# Reading a nanobody interface, one swap at a time

This tutorial follows a nanobody, a small single-domain antibody fragment, as its sequence was altered step by step against a bacterial protein. The target is a LytTR family transcriptional regulator from Coprobacillaceae; proteins of this family bind DNA to control genes. The structures and the binding outcomes alike are a model's reasonable guesses, not measurements.

Target sequence: MIKISFKCSESISEQIKKYLKNNPYIEYVDENQLDSQSVIIILINTIEDLHRAINLKGKYHSDMICVVDDETYMFDLLDIKPVLFMKNPCTEDDLSQMFDFFEMKNNNLDYYIEFKTSYSHIRLCAKTIMYIESYGHNLVVHSEQASFVVREKLSDAFFKLQPYGFIQTHKSFVVNKSFIYKKTSHEIILNDSTQIPIGKTFKKLLKI

Starting nanobody: EVQLVESGGGLVQAGGSLRLSCVASGITIKNRIMAWYRQPPGNERDWVATIIGTSPSYADSVKGRFTVSRDNAKNTLYLQMNSLEPEDTATYYCWDLKLDIWGQGTLVTVSS

Predicted starting complex, target first:
Amino acid sequence: MIKISFKCSESISEQIKKYLKNNPYIEYVDENQLDSQSVIIILINTIEDLHRAINLKGKYHSDMICVVDDETYMFDLLDIKPVLFMKNPCTEDDLSQMFDFFEMKNNNLDYYIEFKTSYSHIRLCAKTIMYIESYGHNLVVHSEQASFVVREKLSDAFFKLQPYGFIQTHKSFVVNKSFIYKKTSHEIILNDSTQIPIGKTFKKLLKI
Amino acid sequence: EVQLVESGGGLVQAGGSLRLSCVASGITIKNRIMAWYRQPPGNERDWVATIIGTSPSYADSVKGRFTVSRDNAKNTLYLQMNSLEPEDTATYYCWDLKLDIWGQGTLVTVSS
């Protein structure tokens, strides 16, 4: 999950939340939950706002997106090394660049997902998982390097993986979108040529 | 090599005063954005004061008691601490925003 904290007006935060509503890997948090993997979206209008941005940077080392009315503090803000500047009011281009930043950040983060095995637990990096297949009371987790048998329901595994770009294509299959090469009306073809079925009832959910 | 070296920490009774120094080498501190942070025993690092050019700011817990300043000739950032309270007991760190570097810290202990 990418944690976002807002230090701006409600109108700005609601506009940004609306633009990000289809990004299940995003969580909105208060300041006390911030860390170096978090993102702060902050409005800079006054010298007091600049001081606040600096102290947050020193405390949490989070990425910063600076929303600015004008260029008054721009040279000072460069030392914060914000990942993005956005105008107030935010333009469509600003919001599009912000969306692209969050997608890139999610793709570069290593998210570890824990699965229950017969004897213990395993932790797998979500971005290395290609697809999951249901087999009896077990799942087969197909990763780039190996396959793993886990003792979980497909629905529970999908719930954990859905924020990381996974989709269910069939009652027995969950697929990582980042490995999809091609879709047809009845199957998903992965980058390694693996063929994954699309269930009749799932076609509507996949918007095919 | 860029270094920030804090000094001036020590033991002081409540109500007393100390002046912390942060001597910079390898950079010129004139017009840099710099700050003081402190870490109380067993707790997380907290912001104390920041200086932007000549504009200072302070955490609410230290306003009116602490003053941040710099001496460009000595390449030194100061934190003047007055009316010290036991709650001010912490290791104090100097920080440079641009390079994101910290000093080693100086311990301040305020006894009741």
């Amino acid at each position: 999950m990418i944690k976002i904290s807002f230090k701006c007006s409600e109108s700005i935060s609601e506009q940004i939340k609306k633009y990000l509503k289809n990004n299940p890997y995003i969580e909105y948090v208060d300041e006390n939950q911030l860390d170096s993997q978090s993102v702060i979206i902050i409005l800079i209008n006054t010298i007091e706002d600049l001081h606040r941005a600096i102290n947050l940077k020193g405390k949490y080392h989070s990425d910063m997106i600076c929303v600015v009315d004008d260029e008054t503090y721009m040279f000072d803000l460069l030392d914060i090394k914000p990942v993005l500047f956005m105008k107030n009011p935010c333009t469509e281009d600003d919001l599009s660049q912000m969306f692209d930043f969050f997608e890139m950040k999610n793709n570069n983060l290593d998210y570890y997902i824990e699965f229950k095995t017969s004897y213990s637990h395993i932790r797998l990096c979500a971005k290395t998982i290609m697809y999951i297949e249901s087999y009896g009371h077990n799942l087969v987790v197909h990763s780039e390097q190996a396959s793993f048998v886990v003792r979980e329901k497909l629905s529970d595994a999908f719930f954990k993986l859905q924020p990381y770009g996974f989709i269910q294509t069939h009652k027995s299959f969950v697929v990582n979108k980042s490995f999809i090469y091609k879709k047809t009306s009845h199957e998903i073809i992965l980058n390694d040529s693996t063929q994954i079925p699309i269930g009749k009832t799932f076609k509507k959910l996949l918007k095919i | 090599e860029v270094q920030l070296v804090e000094s001036g920490g020590g033991l002081v009774q409540a109500g007393g005063s100390l002046r912390l120094s942060c001597v910079a080498s390898g950079i010129t501190i004139k017009n840099r954005i710099m700050a003081w942070y402190r870490q109380p025993p067993g707790n997380e690092r907290d912001w104390v004061a920041t200086i932007i050019g000549t504009s200072p700011s302070y955490a609410d817990s230290v306003k009116g008691r602490f003053t941040v300043s710099r001496d460009n000739a000595k390449n030194t950032l100061y934190l003047q601490m007055n009316s010290l309270e036991p709650e001010d007991t912490a290791t104090y760190y100097c920080w440079d925003l641009k390079l994101d570097i910290w000093g080693q810290g100086t311990l301040v202990t305020v006894s009741s």

Binder residues are numbered sequentially along the chain shown, not by an antibody scheme. Each design below was made from the best one so far, called the template. A design that was predicted to beat the template replaced it; otherwise the template stayed as it was.

## The surface and the starting grip

The site on the target is mostly helical. Ile47, Leu50, His51 and Ile54 form a largely greasy strip, followed by Asn55, Lys57, Gly58 and Lys59, with His61 in a loop just beyond. A second helix brings Asp76, Asp79 and Ile80, and Lys81 follows in a loop.

In the starting model, the binder's Ile33 (CDR1) and Ile52 (CDR2) covered the greasy strip. Trp95 and Leu97 (CDR3) packed against Ile54 from another side, and Lys98 lay against the target's Asp79. From the framework, Tyr37 and Trp47 reached the Asn55 region, while Asp46 formed a salt bridge with Lys59.

## The CDR2 tip and the middle of CDR3

The first design carried S55D/P56I, at the tip of CDR2. Ser55 had hydrogen-bonded to the target's His51 through both its side chain and its backbone, while Pro56 only grazed that histidine. Computationally, the binder carrying S55D/P56I bound favorably compared with the template, and became the new one. Asp55 kept a side-chain hydrogen bond to His51 and packed on Ile47; Ile56 still only grazed His51. An acid may suit a histidine, which can carry positive charge, but the two swaps were not separated.

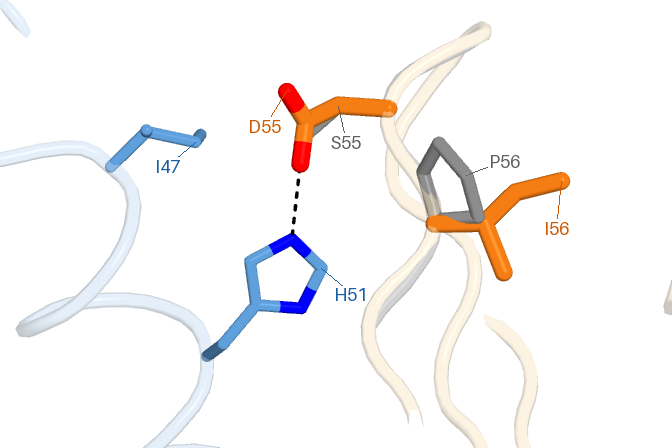
The S55D/P56I swaps near the target's Ile47 and His51, with old side chains in gray, new ones in orange and target residues in blue. In every panel, a dashed line is a polar contact in that particular model; some don't hold up in repeat predictions, and the text doesn't count them.

Next came I56F/L97A. Ile56 had little contact, but Leu97, in CDR3, had packed on the target's Ile54, Asp79 and Ile80. The predicted effect of I56F/L97A on binding was detrimental, so the template stayed. Phe56 still only brushed His51, and Ala97 kept just slight contact with Asp79 and Ile80. Ile33 gained packing on Asp79, while Ile52 lost its contact with Ile47. The smaller alanine gave up greasy contact, a possible cause, though Phe56 could equally have been to blame.

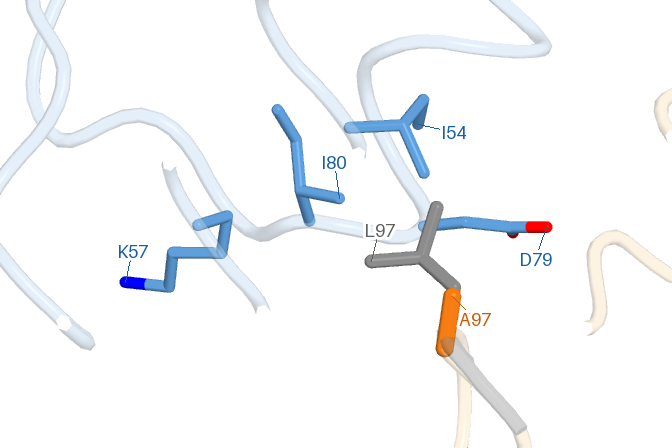
The L97A swap, with the target's Ile54, Lys57, Asp79 and Ile80.

L97I/D100S kept attention on CDR3. Leu97 was as described above, and Asp100, further along the loop, lightly touched the target's His61. The predicted outcome for L97I/D100S, with the template as the point of comparison, was a heavy loss. Ile97 packed on the same three residues as leucine had, but Ser100 held no steady contact. Elsewhere, Trp47 and Thr50 lost hydrogen bonds to Asn55, and Trp95 lost Ile54, while Thr50 gained packing on it. Removing a negative charge near His61 may have contributed; the template was unchanged.

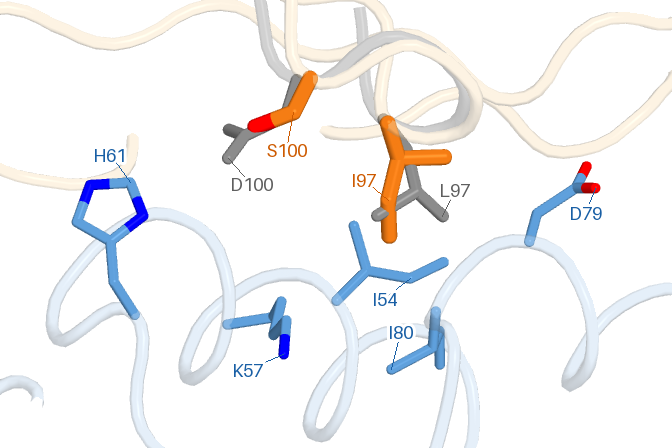
The L97I/D100S swaps, with the target's Ile54, Lys57, His61, Asp79 and Ile80.

## The CDR2 core and its far edge

The next design, I52L/S57K/K98N, touched three anchor points. Ile52 had packed on the target's Ile47, Leu50, His51 and Ile54. Ser57 had packed on His51 and hydrogen-bonded to it. Lys98, in CDR3, had packed on Asp79 and made a backbone hydrogen bond to Lys81. Following I52L/S57K/K98N, this binder was predicted to bind the target far less tightly, and the template stood. The model settled on no trustworthy pose, so there were no new contacts to read. Losing the positive charge of Lys98 beside Asp79 is one plausible reason among three swaps.

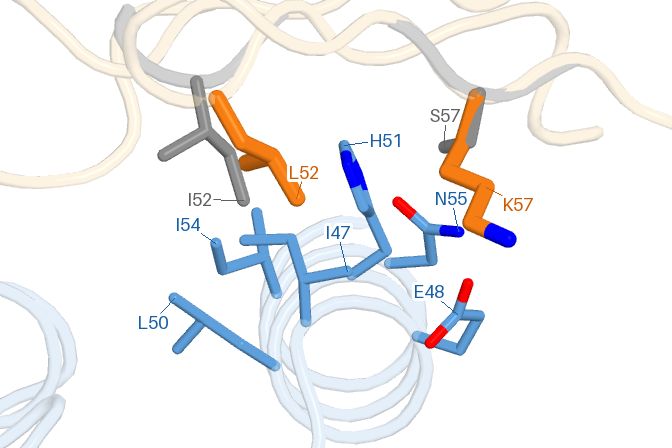
The I52L/S57K swaps laid onto the template's pose, with the target's Ile47, Glu48, Leu50, His51, Ile54 and Asn55.

D55R/S57R placed two positive side chains in CDR2. Asp55 had packed on Ile47 and hydrogen-bonded to His51, and Ser57 had also held His51. The D55R/S57R variant, modelled in complex with the target, was seemingly a weaker binder, and was not carried forward. The binder had shifted to a different pose. Both arginines formed salt bridges with the target's Asp76, and Arg57 also packed on Tyr73 and hydrogen-bonded to the backbone of Thr72. The attraction between arginine and Asp76 probably favored this shift, at the cost of the His51 contacts.

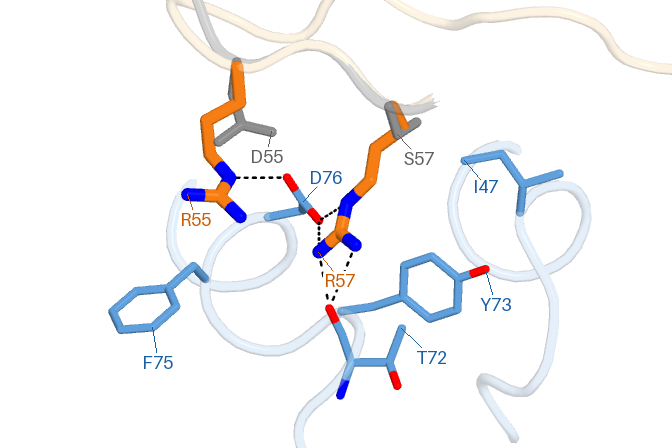
The D55R/S57R swaps, with the old binder laid onto the new pose, and the target's Ile47, Thr72, Tyr73, Phe75 and Asp76.

## Where CDR2 and CDR3 close on the helix

T50S/L97A paired a swap at the start of CDR2 with one in CDR3. Thr50 had packed on His51 and hydrogen-bonded to Asn55; Leu97 had packed on Ile54, Asp79 and Ile80. What was modeled in this case was T50S/L97A, and it appeared to enhance binding to the target, making this the new template. Ser50 now hydrogen-bonded to His51, Ala97 made only slight contact with Asp79 and Ile80, and Trp47 lost its hydrogen bond to Asn55. The contacts do not fully explain the gain. They do show that L97A, also present in the losing I56F/L97A design, need not spoil a binder when its partner differs.

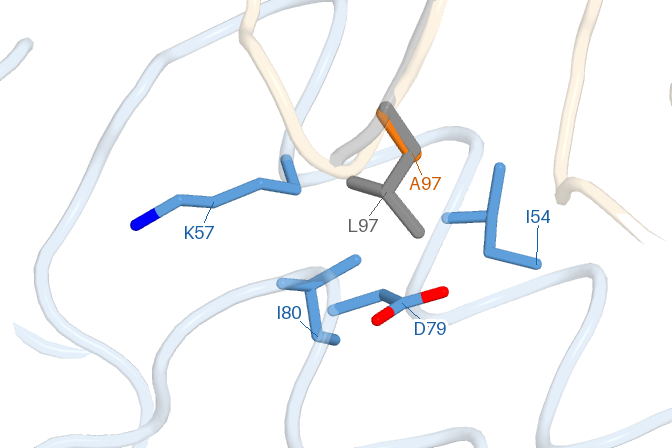
The L97A swap, with the target's Ile54, Lys57, Asp79 and Ile80.

D55S/I56P returned to the CDR2 tip. Asp55 had packed on Ile47 and hydrogen-bonded to His51, while Ile56 only skimmed His51. Computationally, the binder carrying D55S/I56P bound unfavorably compared with the template, which was kept. Ser55 still packed on Ile47 and bonded to His51 through both side chain and backbone, and Pro56 made the same glancing contact as before. Counting hydrogen bonds would therefore mislead here; the lost negative charge beside His51 is a likelier reason, though the proline came with it.

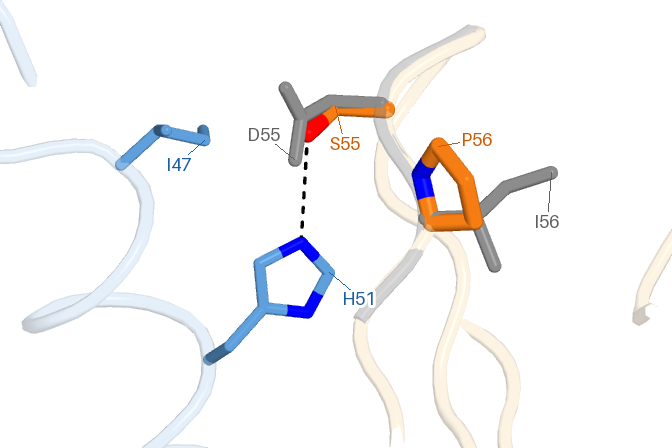
The D55S/I56P swaps, with the target's Ile47 and His51.

K30R/L99N changed one residue in CDR1 and one in CDR3. Neither Lys30 nor Leu99 had held steady contact with the target. The predicted effect of K30R/L99N on binding was neutral, and the template was left as it was. Arg30 and Asn99 made no steady contact either, which probably explains why so little changed.

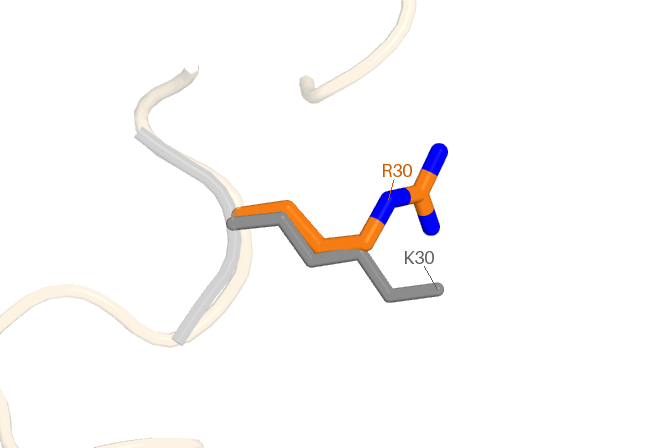
The K30R swap, with no target residue close enough to be drawn.

W95D/D100F altered both ends of the CDR3 contact. Trp95 had packed on Ile54 and Gly58, and Asp100 had hydrogen-bonded to His61. The predicted outcome for W95D/D100F, with the template as the point of comparison, was a severe loss, so the template held. Asp95 had no steady contact, while Phe100 packed on Lys57 and Gly58. Some contacts were gained, including a salt bridge from Lys98 to Asp79, but Tyr37 lost its bond to the Asn55 backbone and its packing on Lys59. A small charged side chain probably could not replace the broad greasy surface of tryptophan.

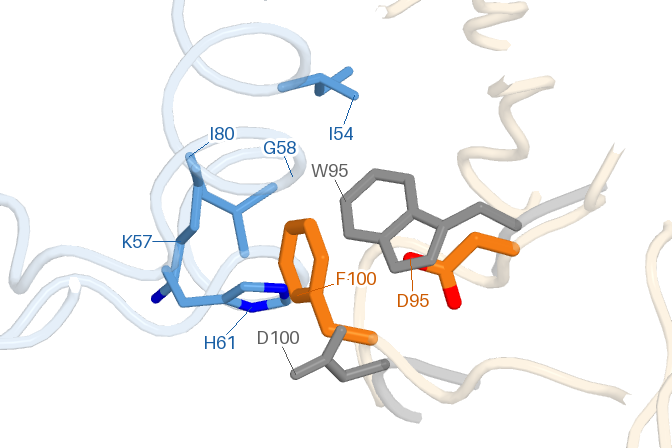
The W95D/D100F swaps, with the target's Ile54, Lys57, Gly58, His61 and Ile80.

## CDR1 against the two helices

I33Y/D55Q brought CDR1 into play. Ile33 had packed on the target's Ile54 and Asp76, and Asp55 was holding His51 and Ile47. Following I33Y/D55Q, this binder was predicted to bind the target much less tightly, and it was set aside. No reliable pose emerged, so the contacts cannot say which swap mattered. Tyrosine is bulkier than isoleucine and may have fitted poorly, while glutamine lacks the charge of Asp55.

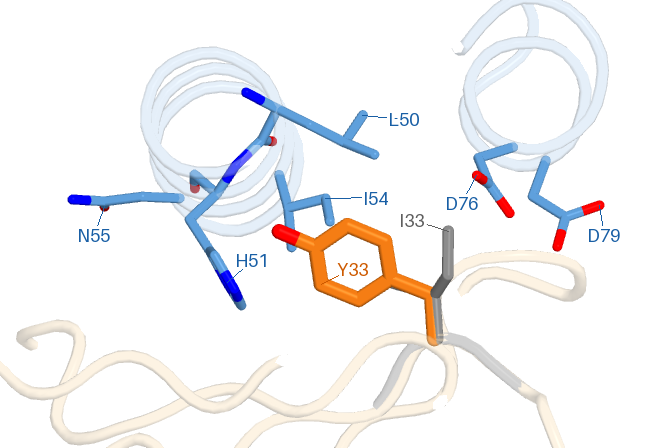
The I33Y swap laid onto the template's pose, with the target's Leu50, His51, Ile54, Asn55, Asp76 and Asp79.

I33D/S50G/I51F combined CDR1 with the start of CDR2. Ile33 had the same role as before, Ser50 had hydrogen-bonded to His51, and Ile51 had only a marginal contact there. The I33D/S50G/I51F variant, modelled in complex with the target, was seemingly a far weaker binder, leaving the template in place. Again the model gave no dependable pose. Asp33 would have put a negative charge near the target's Asp76, where repulsion is likely, but three swaps were entangled.

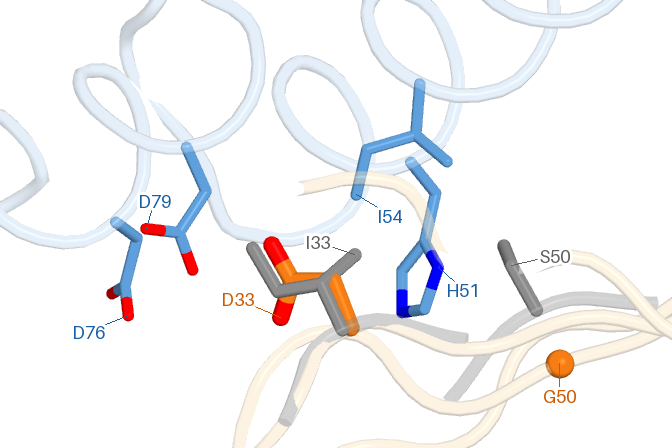
The I33D/S50G swaps laid onto the template's pose, with the target's His51, Ile54, Asp76 and Asp79.

R32N/S57G/A97V spread its swaps over all three loops. Arg32 had no steady contact, Ser57 had packed on His51, and Ala97 had only slight contact with Asp79 and Ile80. What was modeled in this case was R32N/S57G/A97V, and it appeared to enhance binding to the target; it became the template. Asn32 remained without steady contact, Gly57 made a backbone hydrogen bond to His51, and Val97 packed on Ile80. Tyr37 also bonded to the Gly58 backbone, Trp47 packed on His51, and Ser50 packed on Ile54. Valine's larger greasy surface may have helped, though the share of each swap is unknown.

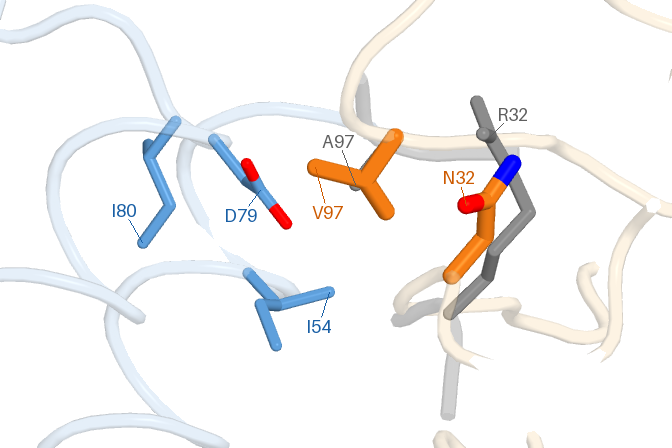
The R32N/A97V swaps, with the target's Ile54, Asp79 and Ile80.

I33V/I52Y/K98N changed one contact residue in each loop. Ile33 had packed on Ile54, Asp76 and Asp79; Ile52 had covered Ile47, Leu50, His51 and Ile54; Lys98 had packed on Asp79 and bonded to Lys81 through its backbone. Computationally, the binder carrying I33V/I52Y/K98N bound very unfavorably compared with the template, which remained. No firm pose was found. As in the earlier K98N design, a positive charge facing Asp79 was gone, but the other two swaps may have mattered as much.

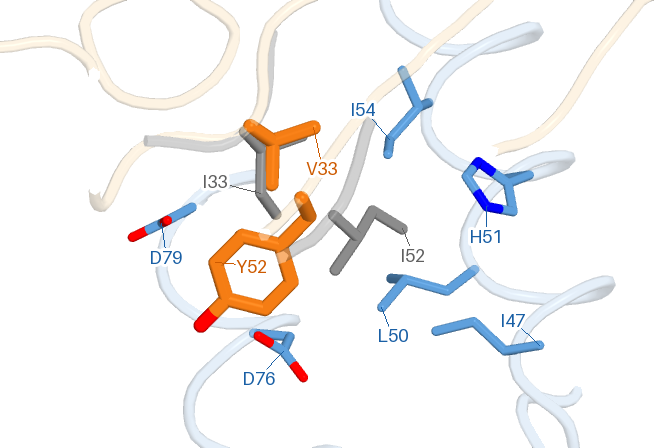
The I33V/I52Y swaps laid onto the template's pose, with the target's Ile47, Leu50, His51, Ile54, Asp76 and Asp79.

## Position 50 and its neighbors

S50T/I56A/V97A worked around the start of CDR2. Ser50 had hydrogen-bonded to His51 and packed on Ile54, Ile56 had brushed His51, and Val97 had packed on Ile80. The predicted effect of S50T/I56A/V97A on binding was strongly detrimental, and the template stayed. Thr50 packed on His51 and Ile54 without the hydrogen bond, and Ala56 and Ala97 made only light contacts. Tyr37, Trp47 and Ile52 each lost a contact, though Ile33 gained a backbone hydrogen bond to Asp79. The lost polar contact at 50 and the smaller side chain at 97 are both possible reasons.

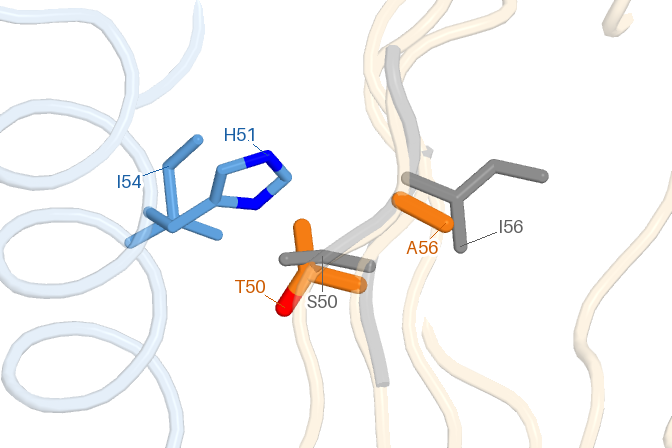
The S50T/I56A swaps, with the target's His51 and Ile54.

S50T/V97L tried threonine with a larger partner. Ser50 and Val97 had the contacts just described. The predicted outcome for S50T/V97L, with the template as the point of comparison, was again a large loss, and nothing was carried forward. Thr50 once more packed on His51 and Ile54 without a hydrogen bond, while Leu97 packed on Asp79 and Ile80. Tyr37 lost Gly58 and Trp47 lost His51. Since greasy contact at 97 persisted, the missing bond at 50 is a reasonable suspect, not a proven one.

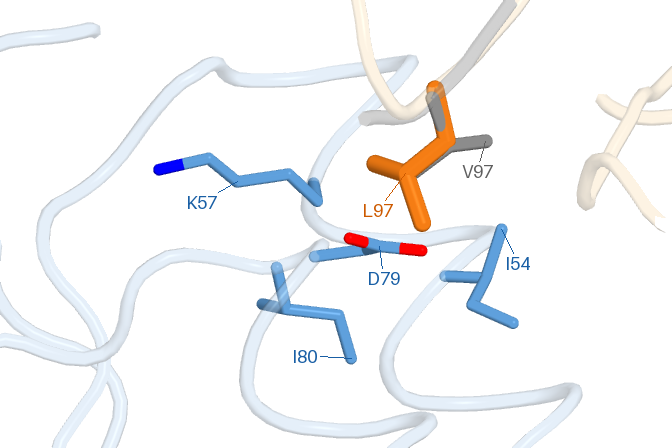
The V97L swap, with the target's Ile54, Lys57, Asp79 and Ile80.

S50G/D55L changed two CDR2 residues that both hydrogen-bonded to His51; Ser50 also packed on Ile54, and Asp55 on Ile47. Following S50G/D55L, this binder was predicted to bind the target far less tightly, so the template was retained. The pose moved: Leu55 packed on Glu71, Met74 and Phe75, and Gly50 barely met Phe75. Neither new side chain can form the hydrogen bonds that had held His51, which may be why the old pose was lost.

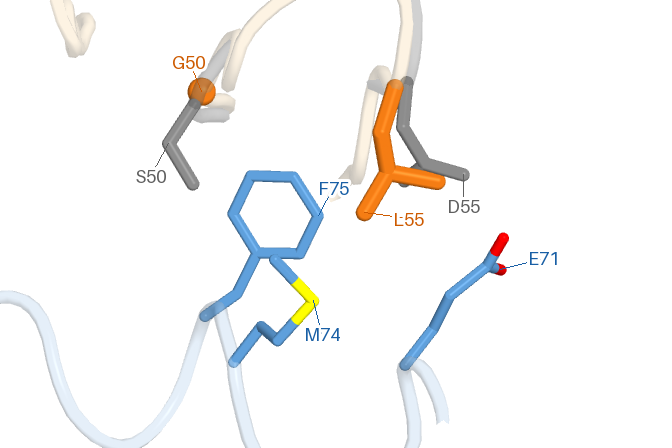
The S50G/D55L swaps, with the old binder laid onto the new pose, and the target's Glu71, Met74 and Phe75.

## The best design and what this target wants

The best design overall was the one that arose from R32N/S57G/A97V. It differed from the start by R32N, T50S, S55D, P56I, S57G and L97V, and was predicted to bind far better.

Best design: EVQLVESGGGLVQAGGSLRLSCVASGITIKNNIMAWYRQPPGNERDWVASIIGTDIGYADSVKGRFTVSRDNAKNTLYLQMNSLEPEDTATYYCWDVKLDIWGQGTLVTVSS

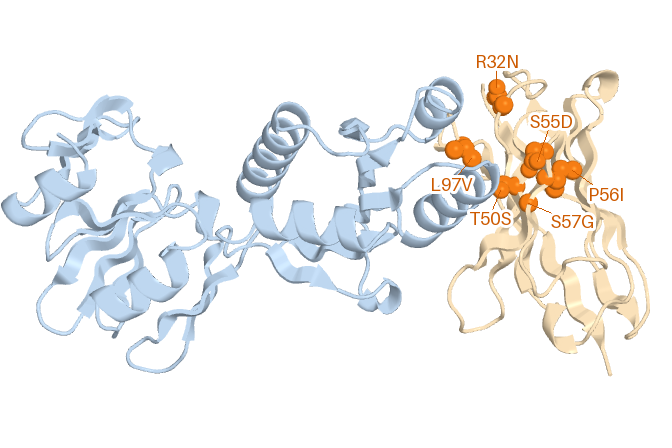
The whole final complex, with the target in pale blue, the binder in pale orange and the side chains that differ from the start as orange spheres.

The predictions favor a binder that covers the greasy strip and holds His51 with small polar or acidic groups. Isoleucine served at 33 and 52; every replacement tried there came in a far weaker design, though always with other swaps. At 55, aspartate was favored over serine, arginine, glutamine and leucine, again never in isolation. At 50, serine appeared in the better designs, while threonine and glycine accompanied large losses from later templates. Glycine at 57 is a reasonable choice, and lysine or arginine there looks risky.

In CDR3, the predictions favor keeping tryptophan at 95 for Ile54, Lys57 and Gly58, lysine at 98 beside Asp79, and aspartate at 100 near His61. Position 97 wants a greasy side chain of moderate size. Valine was in the best design, but its rivals were never tested alone. Tyr37, Asp46 and Trp47 were never changed, and their steady contacts argue for leaving them be. Positions 30 and 99 seem free to vary.

What to avoid is bulk or negative charge at 33, positive charge at 55 and 57, and loss of the tryptophan at 95. Swapping one residue at a time would show which of these preferences hold on their own.